Mutating a minibinder against a 4-vinyl reductase domain protein

The target is a 4-vinyl reductase (4VR) domain-containing protein from a Betaproteobacteria bacterium.

Target sequence: MLVYRLMQYTMLDVLSKAHGEEVANEYFRQAGFLAGAEFARNVLDLKADFDTFVANLQTALKNLKIGILRMEAFNGDTGDIVLTVGQDLDCSGLPVTNETVCNYDEGFIAGILEAYTGKKYKVREVDCWANGDRVCRFQGNVVH

Starting binder sequence: SFLDFFKKNGKLTPKSVVLMMGKFTFEFAEILEEDEEIQKEFLEAAKEGSLEKLIKVFQKMAKKIEN

Backbone model:
């Protein structure tokens, strides 16, 4: 969705100039969290077992052309996860941009995970397309 | 709902607009695609780098969702 990303980039740029990059990053992480939680509640089956939930999430993200989700690791004892989102490069001409778009995506994943698990997650992107990596990889750790 | 976000009659702040944008992401994107007047106001606010004008554009979109 090109207009969706344009809206994000524009607000991010203007907000960063007005309030500073750190404030803008945190606001966008929180915005992503609300979006992810709302998405999970409206689109996904929050009562499904883990494998079914992941499959449904994978299908939903692909159908919305957000990306191809893969679960790389899951620790059943801690709840910690590693996942990747590969994009089919339906690149609408969007430029590679700064780390603050990654903050929104970190929030989005955290919101989905909290909606499903009931546990708070700290999500950080460890690889990103903006840095020339092939996929976006996210480390999600349960907050105790 | 969208109206629950404003039920306390608080002023729109940069933070509240960003959070609202997160919650209603696709609704706002649809309005920007379909409403030429709002799209022009959005682009003007972006070109000027005006946070105040940008907040007002989101406020207009928020009212349109309400209706």
């Amino acid at each position: 969705m090109l207009v969706y990303r344009l809206m994000q980039y524009t607000m991010l740029d203007v907000l960063s100039k007005a309030h500073g990059e750190e404030v803008a990053n945190e606001y966008f992480r929180q915005a992503g969290f609300l979006a992810g939680a709302e998405f999970a509640r409206n689109v996904l089956d929050l009562k499904a077992d883990f494998d079914t939930f992941v499959a449904n999430l994978q299908t939903a993200l692909k159908n919305l052309k957000i990306g191809i989700l893969r679960m790389e690791a899951f620790n059943g004892d801690t709840g910690d996860i590693v996942l990747t989102v590969g994009q089919d490069l339906d690149c609408s001409g969007l430029p590679v941009t700064n780390e603050t778009v990654c903050n929104y995506d970190e929030g989005f994943i955290a919101g989905i995970l909290e909606a499903y698990t009931g546990k708070k997650y700290k999500v950080r992107e460890v690889d990103c397309w903006a840095n020339g990596d092939r996929v976006c990889r996210f480390q999600g750790n349960v907050v105790h | 709902s969208f109206l629950d976000f404003f039920k306390k009659n608080g002023k729109l702040t940069p933070k509240s607009v960003v959070l609202m944008m997160g919650k209603f992401t696709f609704e706002f994107a649809e309005i920007l695609e379909e409403d030429e007047e709002i799209q022009k106001e959005f682009l003007e606010a972006a070109k000027e780098g005006s946070l105040e004008k940008l907040i007002k554009v989101f406020q207009k979109m928020a009212k349109k969702i309400e209706n």

All structures and mutation effects described here are inferred from computer predictions, and none is measured.

What happens to binding when the binder carries Val18→Phe? Prediction: binding probably deteriorates. Val18, in the binder's second helix, nestles among the target's Met11, Tyr27 and Phe28. The mutant cannot be placed reliably on the target, so its contacts are unknown, but a phenyl ring may be too bulky for a space that valine fills. The starting design remains the incumbent, the best design so far.

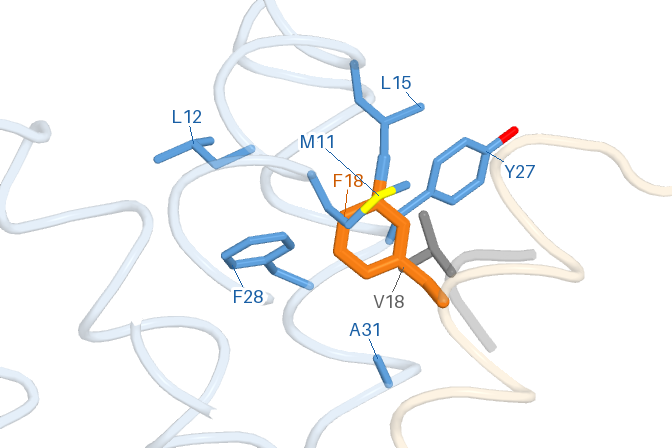
Val18→Phe with target Met11, Tyr27 and Phe28, showing the old side chain in gray, the new one in orange and the target's residues in blue. Throughout, dashed lines are the polar contacts of just the one model drawn; only those that persist from model to model count as bonds in the text.

Does the Val18→Tyr mutant gain or lose affinity compared with the incumbent? Prediction: it loses affinity. Tyrosine brings a similar ring, plus a hydroxyl that needs a polar partner, and again no dependable binding arrangement emerges. Together, the two aromatic mutants suggest that this site has little spare room. Val18 stays.

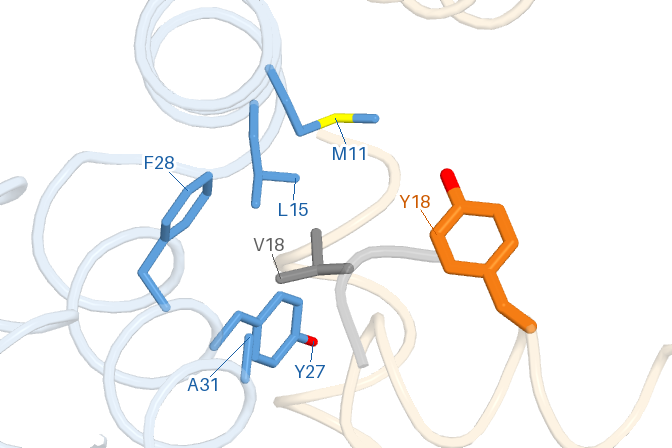
Val18→Tyr, laid onto the earlier design's pose, with target Met11, Tyr27 and Phe28.

What does Met21→Val/Gly22→Trp do to the interaction? Prediction: it loosens the interaction. In the incumbent, Met21 lies against target Met7, Met11 and Phe28, while Gly22 just grazes target Ala31, Ala35 and Tyr104. The mutant's position on the target is uncertain. Valine may lack methionine's reach and tryptophan may crowd the helix away, but these effects cannot be separated. Neither mutation is kept.

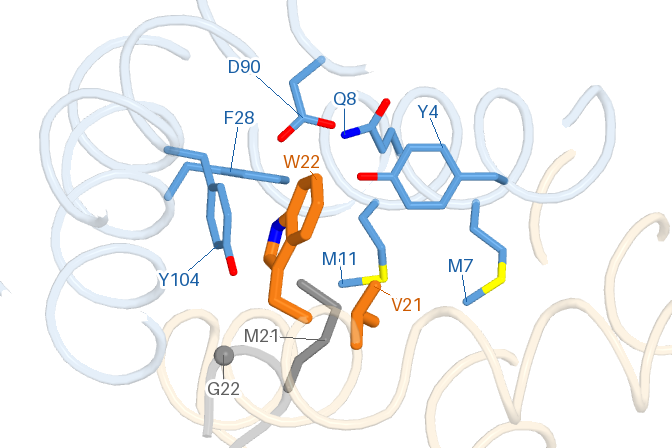
Met21→Val/Gly22→Trp with target Met7, Met11, Phe28 and Tyr104.

Does Gly22→Ile retain, exceed or fall short of the incumbent's binding? Prediction: it falls short. This mutant also has no trustworthy placement. Glycine's light contact with target Ala31, Ala35 and Tyr104 could be read as a gap to fill, but more likely the helix passes too close there to admit a large side chain. Gly22 stays.

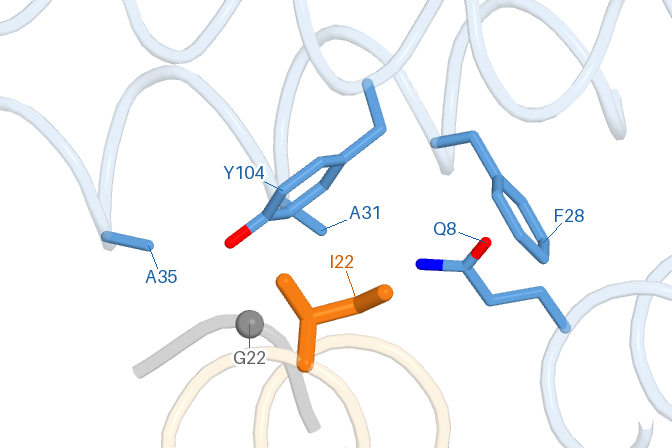
Gly22→Ile with target Ala31, Ala35 and Tyr104.

How does binding respond to Ala46→Gln/Leu51→His? Prediction: it probably deteriorates. Ala46, in the binder's third helix, brushes target Thr10, and Leu51, in the fourth, rests on target Val14. The modelled complex is too uncertain to show new contacts. Glutamine may be too long, or histidine too polar for a nonpolar patch, and either could be responsible. Both are dropped.

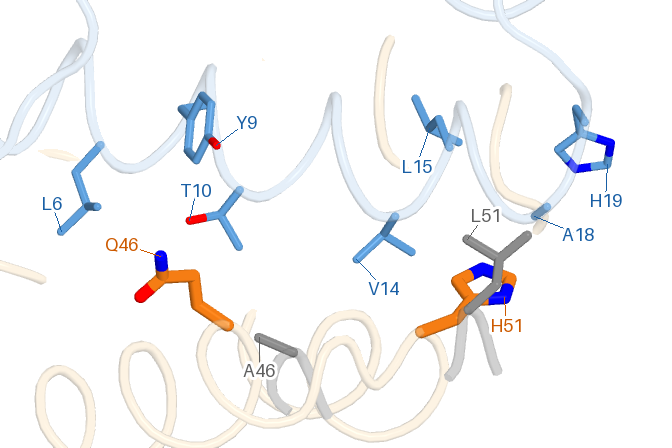
Ala46→Gln/Leu51→His with target Thr10, Val14 and His19.

Is affinity gained or lost with Pro14→Gln/Gly22→Ile? Prediction: it is lost. The incumbent's Pro14 leans on target His19, whereas the mutant finds no convincing fit. Since isoleucine at position 22 is already unfavorable alone, this says little about glutamine except that it offers no rescue. The incumbent stands.

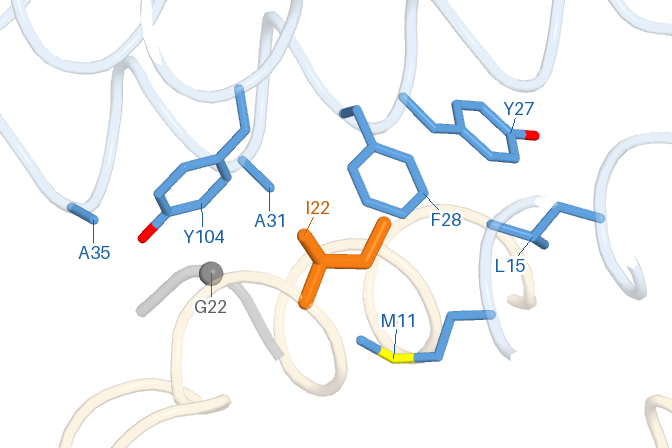
Gly22→Ile with target Phe28, Ala31, Ala35 and Tyr104.

What effect does Phe28→Pro have on the interaction? Prediction: it loosens it. The binder's Phe28 covers target Met7 from within the second helix. Proline removes the aromatic surface and lacks the backbone NH needed for helical hydrogen bonding, which may explain why the mutant cannot be positioned with confidence. Phenylalanine stays.

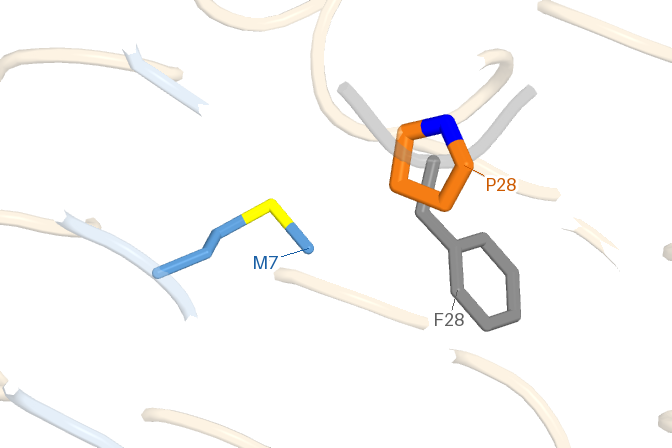
Phe28→Pro with target Met7.

Does Val17→Tyr match, exceed or fall short of the incumbent? Prediction: it falls short. Val17 makes only glancing contact with target Met11, and the mutant yields no reliable complex. A large ring may disturb the packing nearby, although so faint an original contact explains little. Val17 stays.

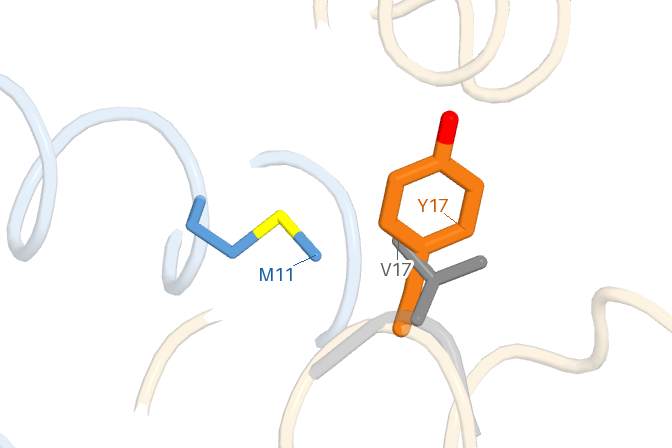
Val17→Tyr with target Met11.

What happens to binding when the binder carries Thr25→Glu? Prediction: binding probably improves. Thr25, in the second helix, touches target Tyr4 and hydrogen-bonds to target Tyr104. Glutamate keeps both, lies more fully against Tyr104 and adds a hydrogen bond to target Gln8. Its longer side chain and carboxylate appear well suited to bridging these polar groups. Elsewhere, binder Lys15 gains a hydrogen bond to target Gln30. This mutant becomes the incumbent.

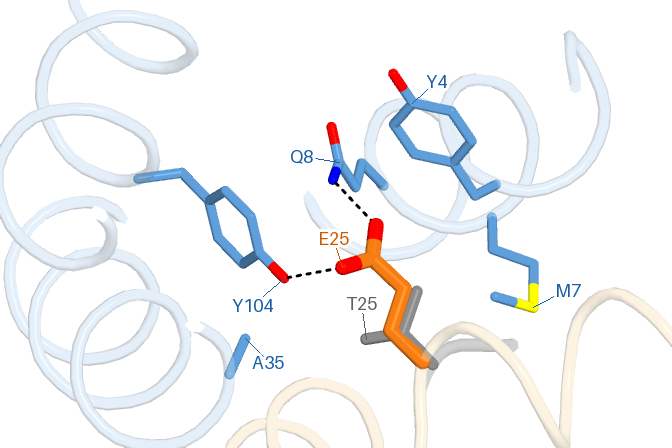
Thr25→Glu with target Tyr4, Gln8 and Tyr104.

Does the Lys47→Arg mutant gain or lose affinity against this incumbent? Prediction: it gains affinity. Neither residue, in the binder's third helix, makes lasting contact with the target, so any effect is presumably indirect. Binder Glu25 gains a salt bridge with target Arg5, Val17 settles onto target Met11, and the Met21 backbone hydrogen-bonds to target Tyr4. Meanwhile binder Pro14 leaves His19, Met21 leaves Met7, and Lys15 loses its bond to Gln30. This exchange does not clearly explain the gain. Arg47 is carried forward.

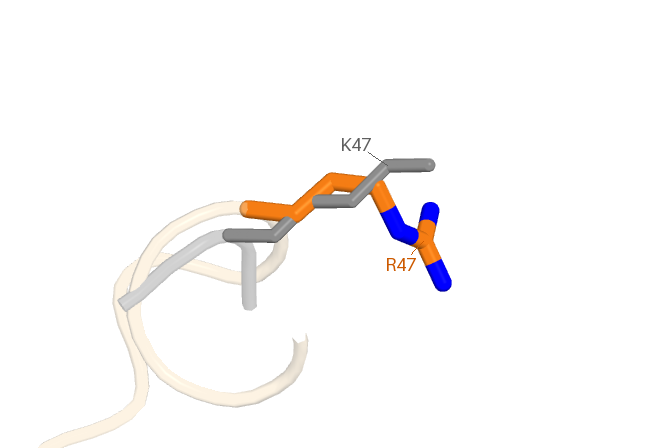
Lys47→Arg, with no target residue close enough to be drawn.

What does Lys23→Phe do to the interaction? Prediction: it loosens the interaction greatly. Lys23, in the second helix, forms a salt bridge with target Glu38. Phenylalanine lies against target Leu34 and Glu38 but cannot pair with the charge. Binder Glu25 also loses its salt bridge with Arg5 and its hydrogen bond to Tyr104. Added nonpolar contacts, such as binder Leu19 on target Ala31, apparently cannot repay these polar losses. Lys23 stays.

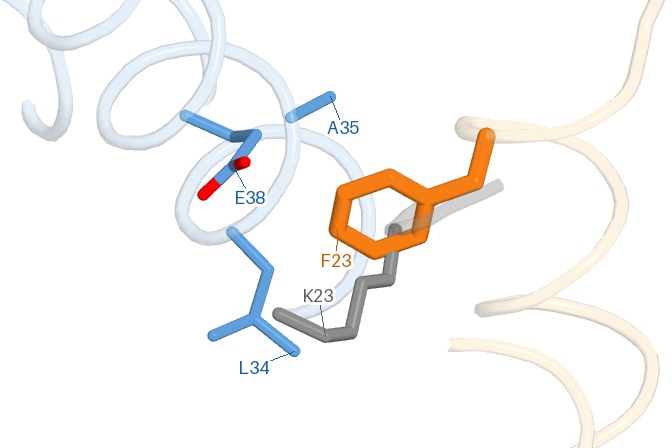
Lys23→Phe with target Leu34, Ala35 and Glu38.

Does Lys23→Gly retain, exceed or fall short of the incumbent's binding? Prediction: it falls short. Glycine gives up the salt bridge with target Glu38 and only skims target Ala35. With both a large and a minimal replacement faring worse, the lost charge pair is the likeliest shared cause. Lysine is retained.

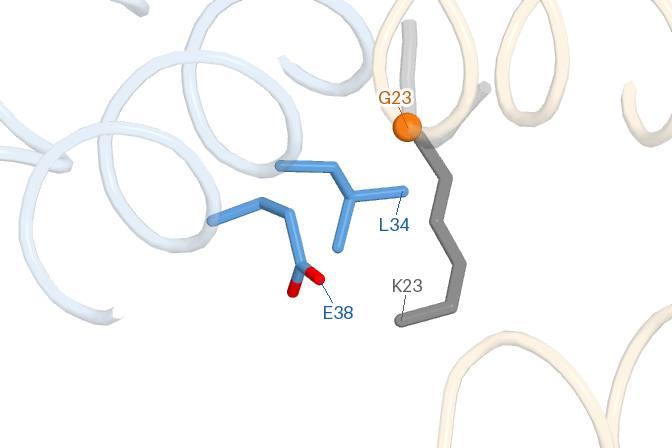
Lys23→Gly with target Leu34 and Glu38.

How does binding respond to Ala46→Ser? Prediction: it probably stays level. Serine brushes target Thr10 just as alanine does, so the added hydroxyl seems to be tolerated without contributing anything. The incumbent keeps its alanine.

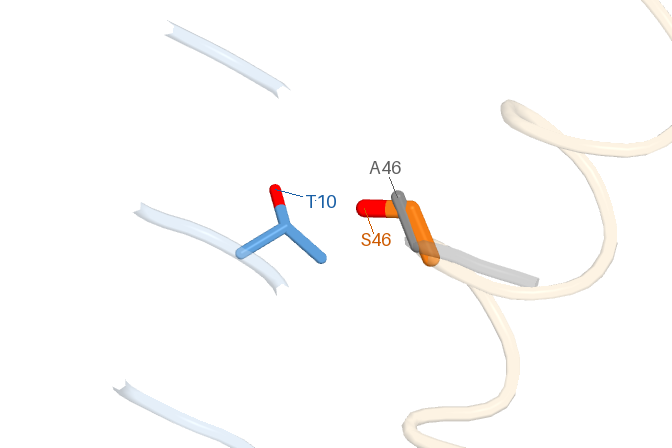
Ala46→Ser with target Thr10.

Is affinity gained or lost with Lys15→Leu? Prediction: it is lost, by a wide margin. Both side chains rest on target Tyr27 from near the start of the binder's second helix, and the incumbent lacks the hydrogen bond to Gln30, so the contacts do not explain the drop. Lysine's flexible chain and charged tip may suit this spot better than a branched hydrocarbon. Lys15 stays.

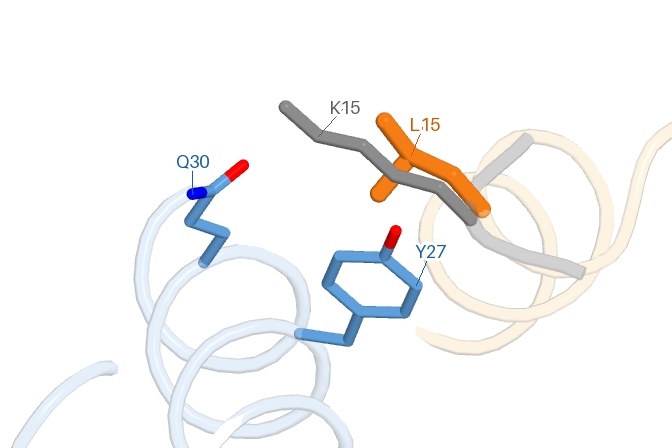
Lys15→Leu with target Tyr27 and Gln30.

What effect does Gln39→Met/Leu51→Phe have on the interaction? Prediction: it tightens it. Position 39, in the binder's third helix, has no stable target contact before or after. Leu51 touches target Met11 and Val14, and phenylalanine extends that coverage to Leu15 and His19. Binder Pro14 returns to His19 and Lys15 regains its bond to Gln30, while the contacts gained with Arg47 fade. The broader ring is a plausible contributor, but neither mutation is tested alone here. Both enter the incumbent.

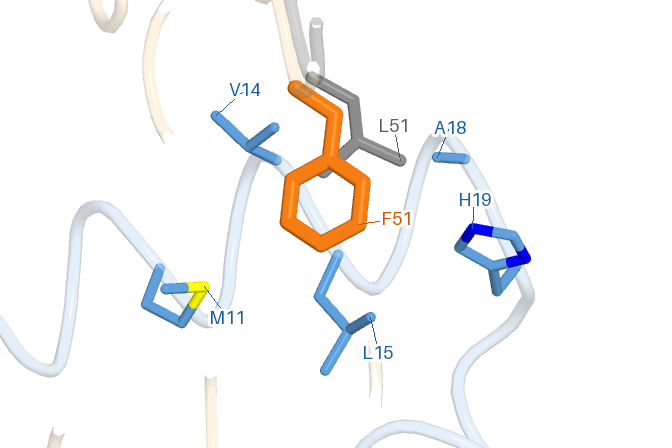
Leu51→Phe with target Met11, Val14, Leu15 and His19.

Does Phe2→Met match, exceed or fall short of the incumbent? Prediction: it falls short. Phe2, in the binder's first helix, has no persistent contact with the target, and methionine only grazes target Leu34. The interface offers no clear reason, though the ring may help support the binder's own fold. Phe2 stays.

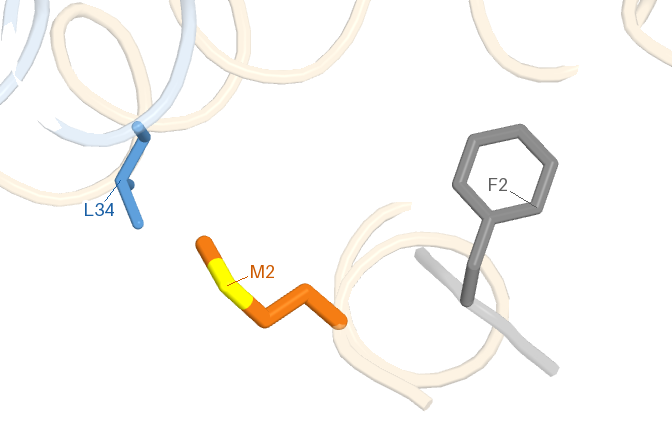
Phe2→Met with target Leu34.

What happens to binding when the binder carries Ala46→Gly? Prediction: binding probably improves. Alanine brushes only target Thr10, while glycine also comes near Asp13 and Val14. Elsewhere, binder Phe26 meets target Phe39 and Phe108, and Glu25 reaches target Met7, although binder Ala29, Phe42 and Phe51 let go of target Val3, Leu6 and Leu15, respectively. Removing the methyl may let the binder settle closer, which fits serine's neutral result and the poorer mutant containing glutamine. Gly46 joins the incumbent.

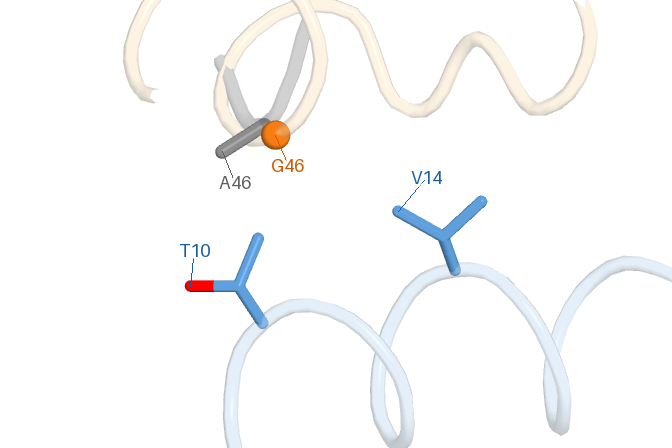
Ala46→Gly with target Thr10 and Val14.

Does the Lys15→Ile/Phe51→Leu mutant gain or lose affinity compared with the incumbent? Prediction: it loses a great deal. Isoleucine still touches target Tyr27 but cannot hydrogen-bond to Gln30, and leucine holds target Val14 while losing Met11. Binder Pro14 also parts from target His19, and Phe26 from target Phe39. The result echoes the large drop with leucine at position 15, but the smaller residue at 51 may share the blame. Neither mutation is kept.

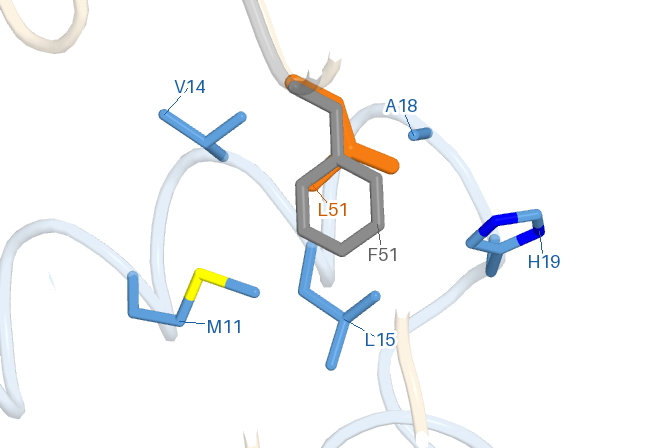
Phe51→Leu with target Met11, Val14 and Leu15.

The best design overall carries Thr25→Glu/Gln39→Met/Ala46→Gly/Lys47→Arg/Leu51→Phe. It is predicted to bind far better than the starting design, with a confidently modelled interface.

Final binder sequence: SFLDFFKKNGKLTPKSVVLMMGKFEFEFAEILEEDEEIMKEFLEAGREGSFEKLIKVFQKMAKKIEN

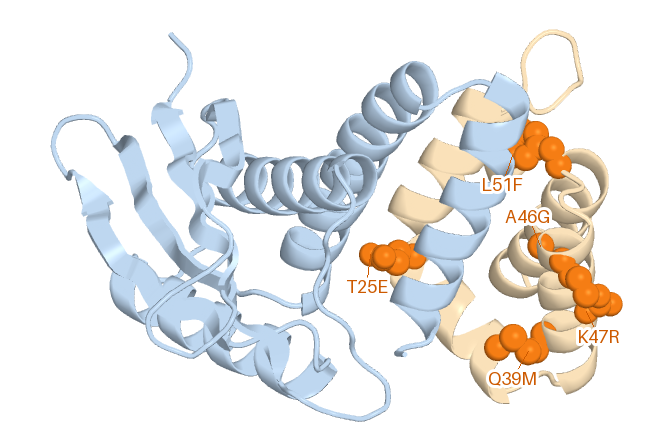
The whole final complex, with the target in pale blue, the binder in pale orange and the side chains that differ from the start as orange spheres.

What, then, does this target want from a binder? The predictions favor nonpolar cover for the helical face bearing its Met7, Met11 and Val14, supplied by binder Met21, Phe28, Leu32, Phe42, Phe51, Leu54 and Phe58. The binder's second helix carries much of the interface, also setting Val18 against target Met11, Tyr27 and Phe28, Leu19 against target Ala31 and Leu34, and Phe26 against target Phe39, Ile66 and Phe108. Many of these positions are never varied, so their importance rests on modelled contacts alone. Phe51 and Met39, which touches target Leu6 in the final complex, are favored only as a pair.

Around that core, the predictions favor specific polar partners: glutamate at binder position 25 for target Gln8 and Tyr104, lysine at 23 for target Glu38, and lysine at 15 beside target Tyr27 and Gln30. They also favor a compact valine at 18, glycine at the close approaches of 22 and 46, and, for less evident reasons, arginine at 47 and phenylalanine at 2. They argue against aromatic rings at 17 and 18, bulk at 22, proline at 28, and trading either interface lysine for a nonpolar side chain.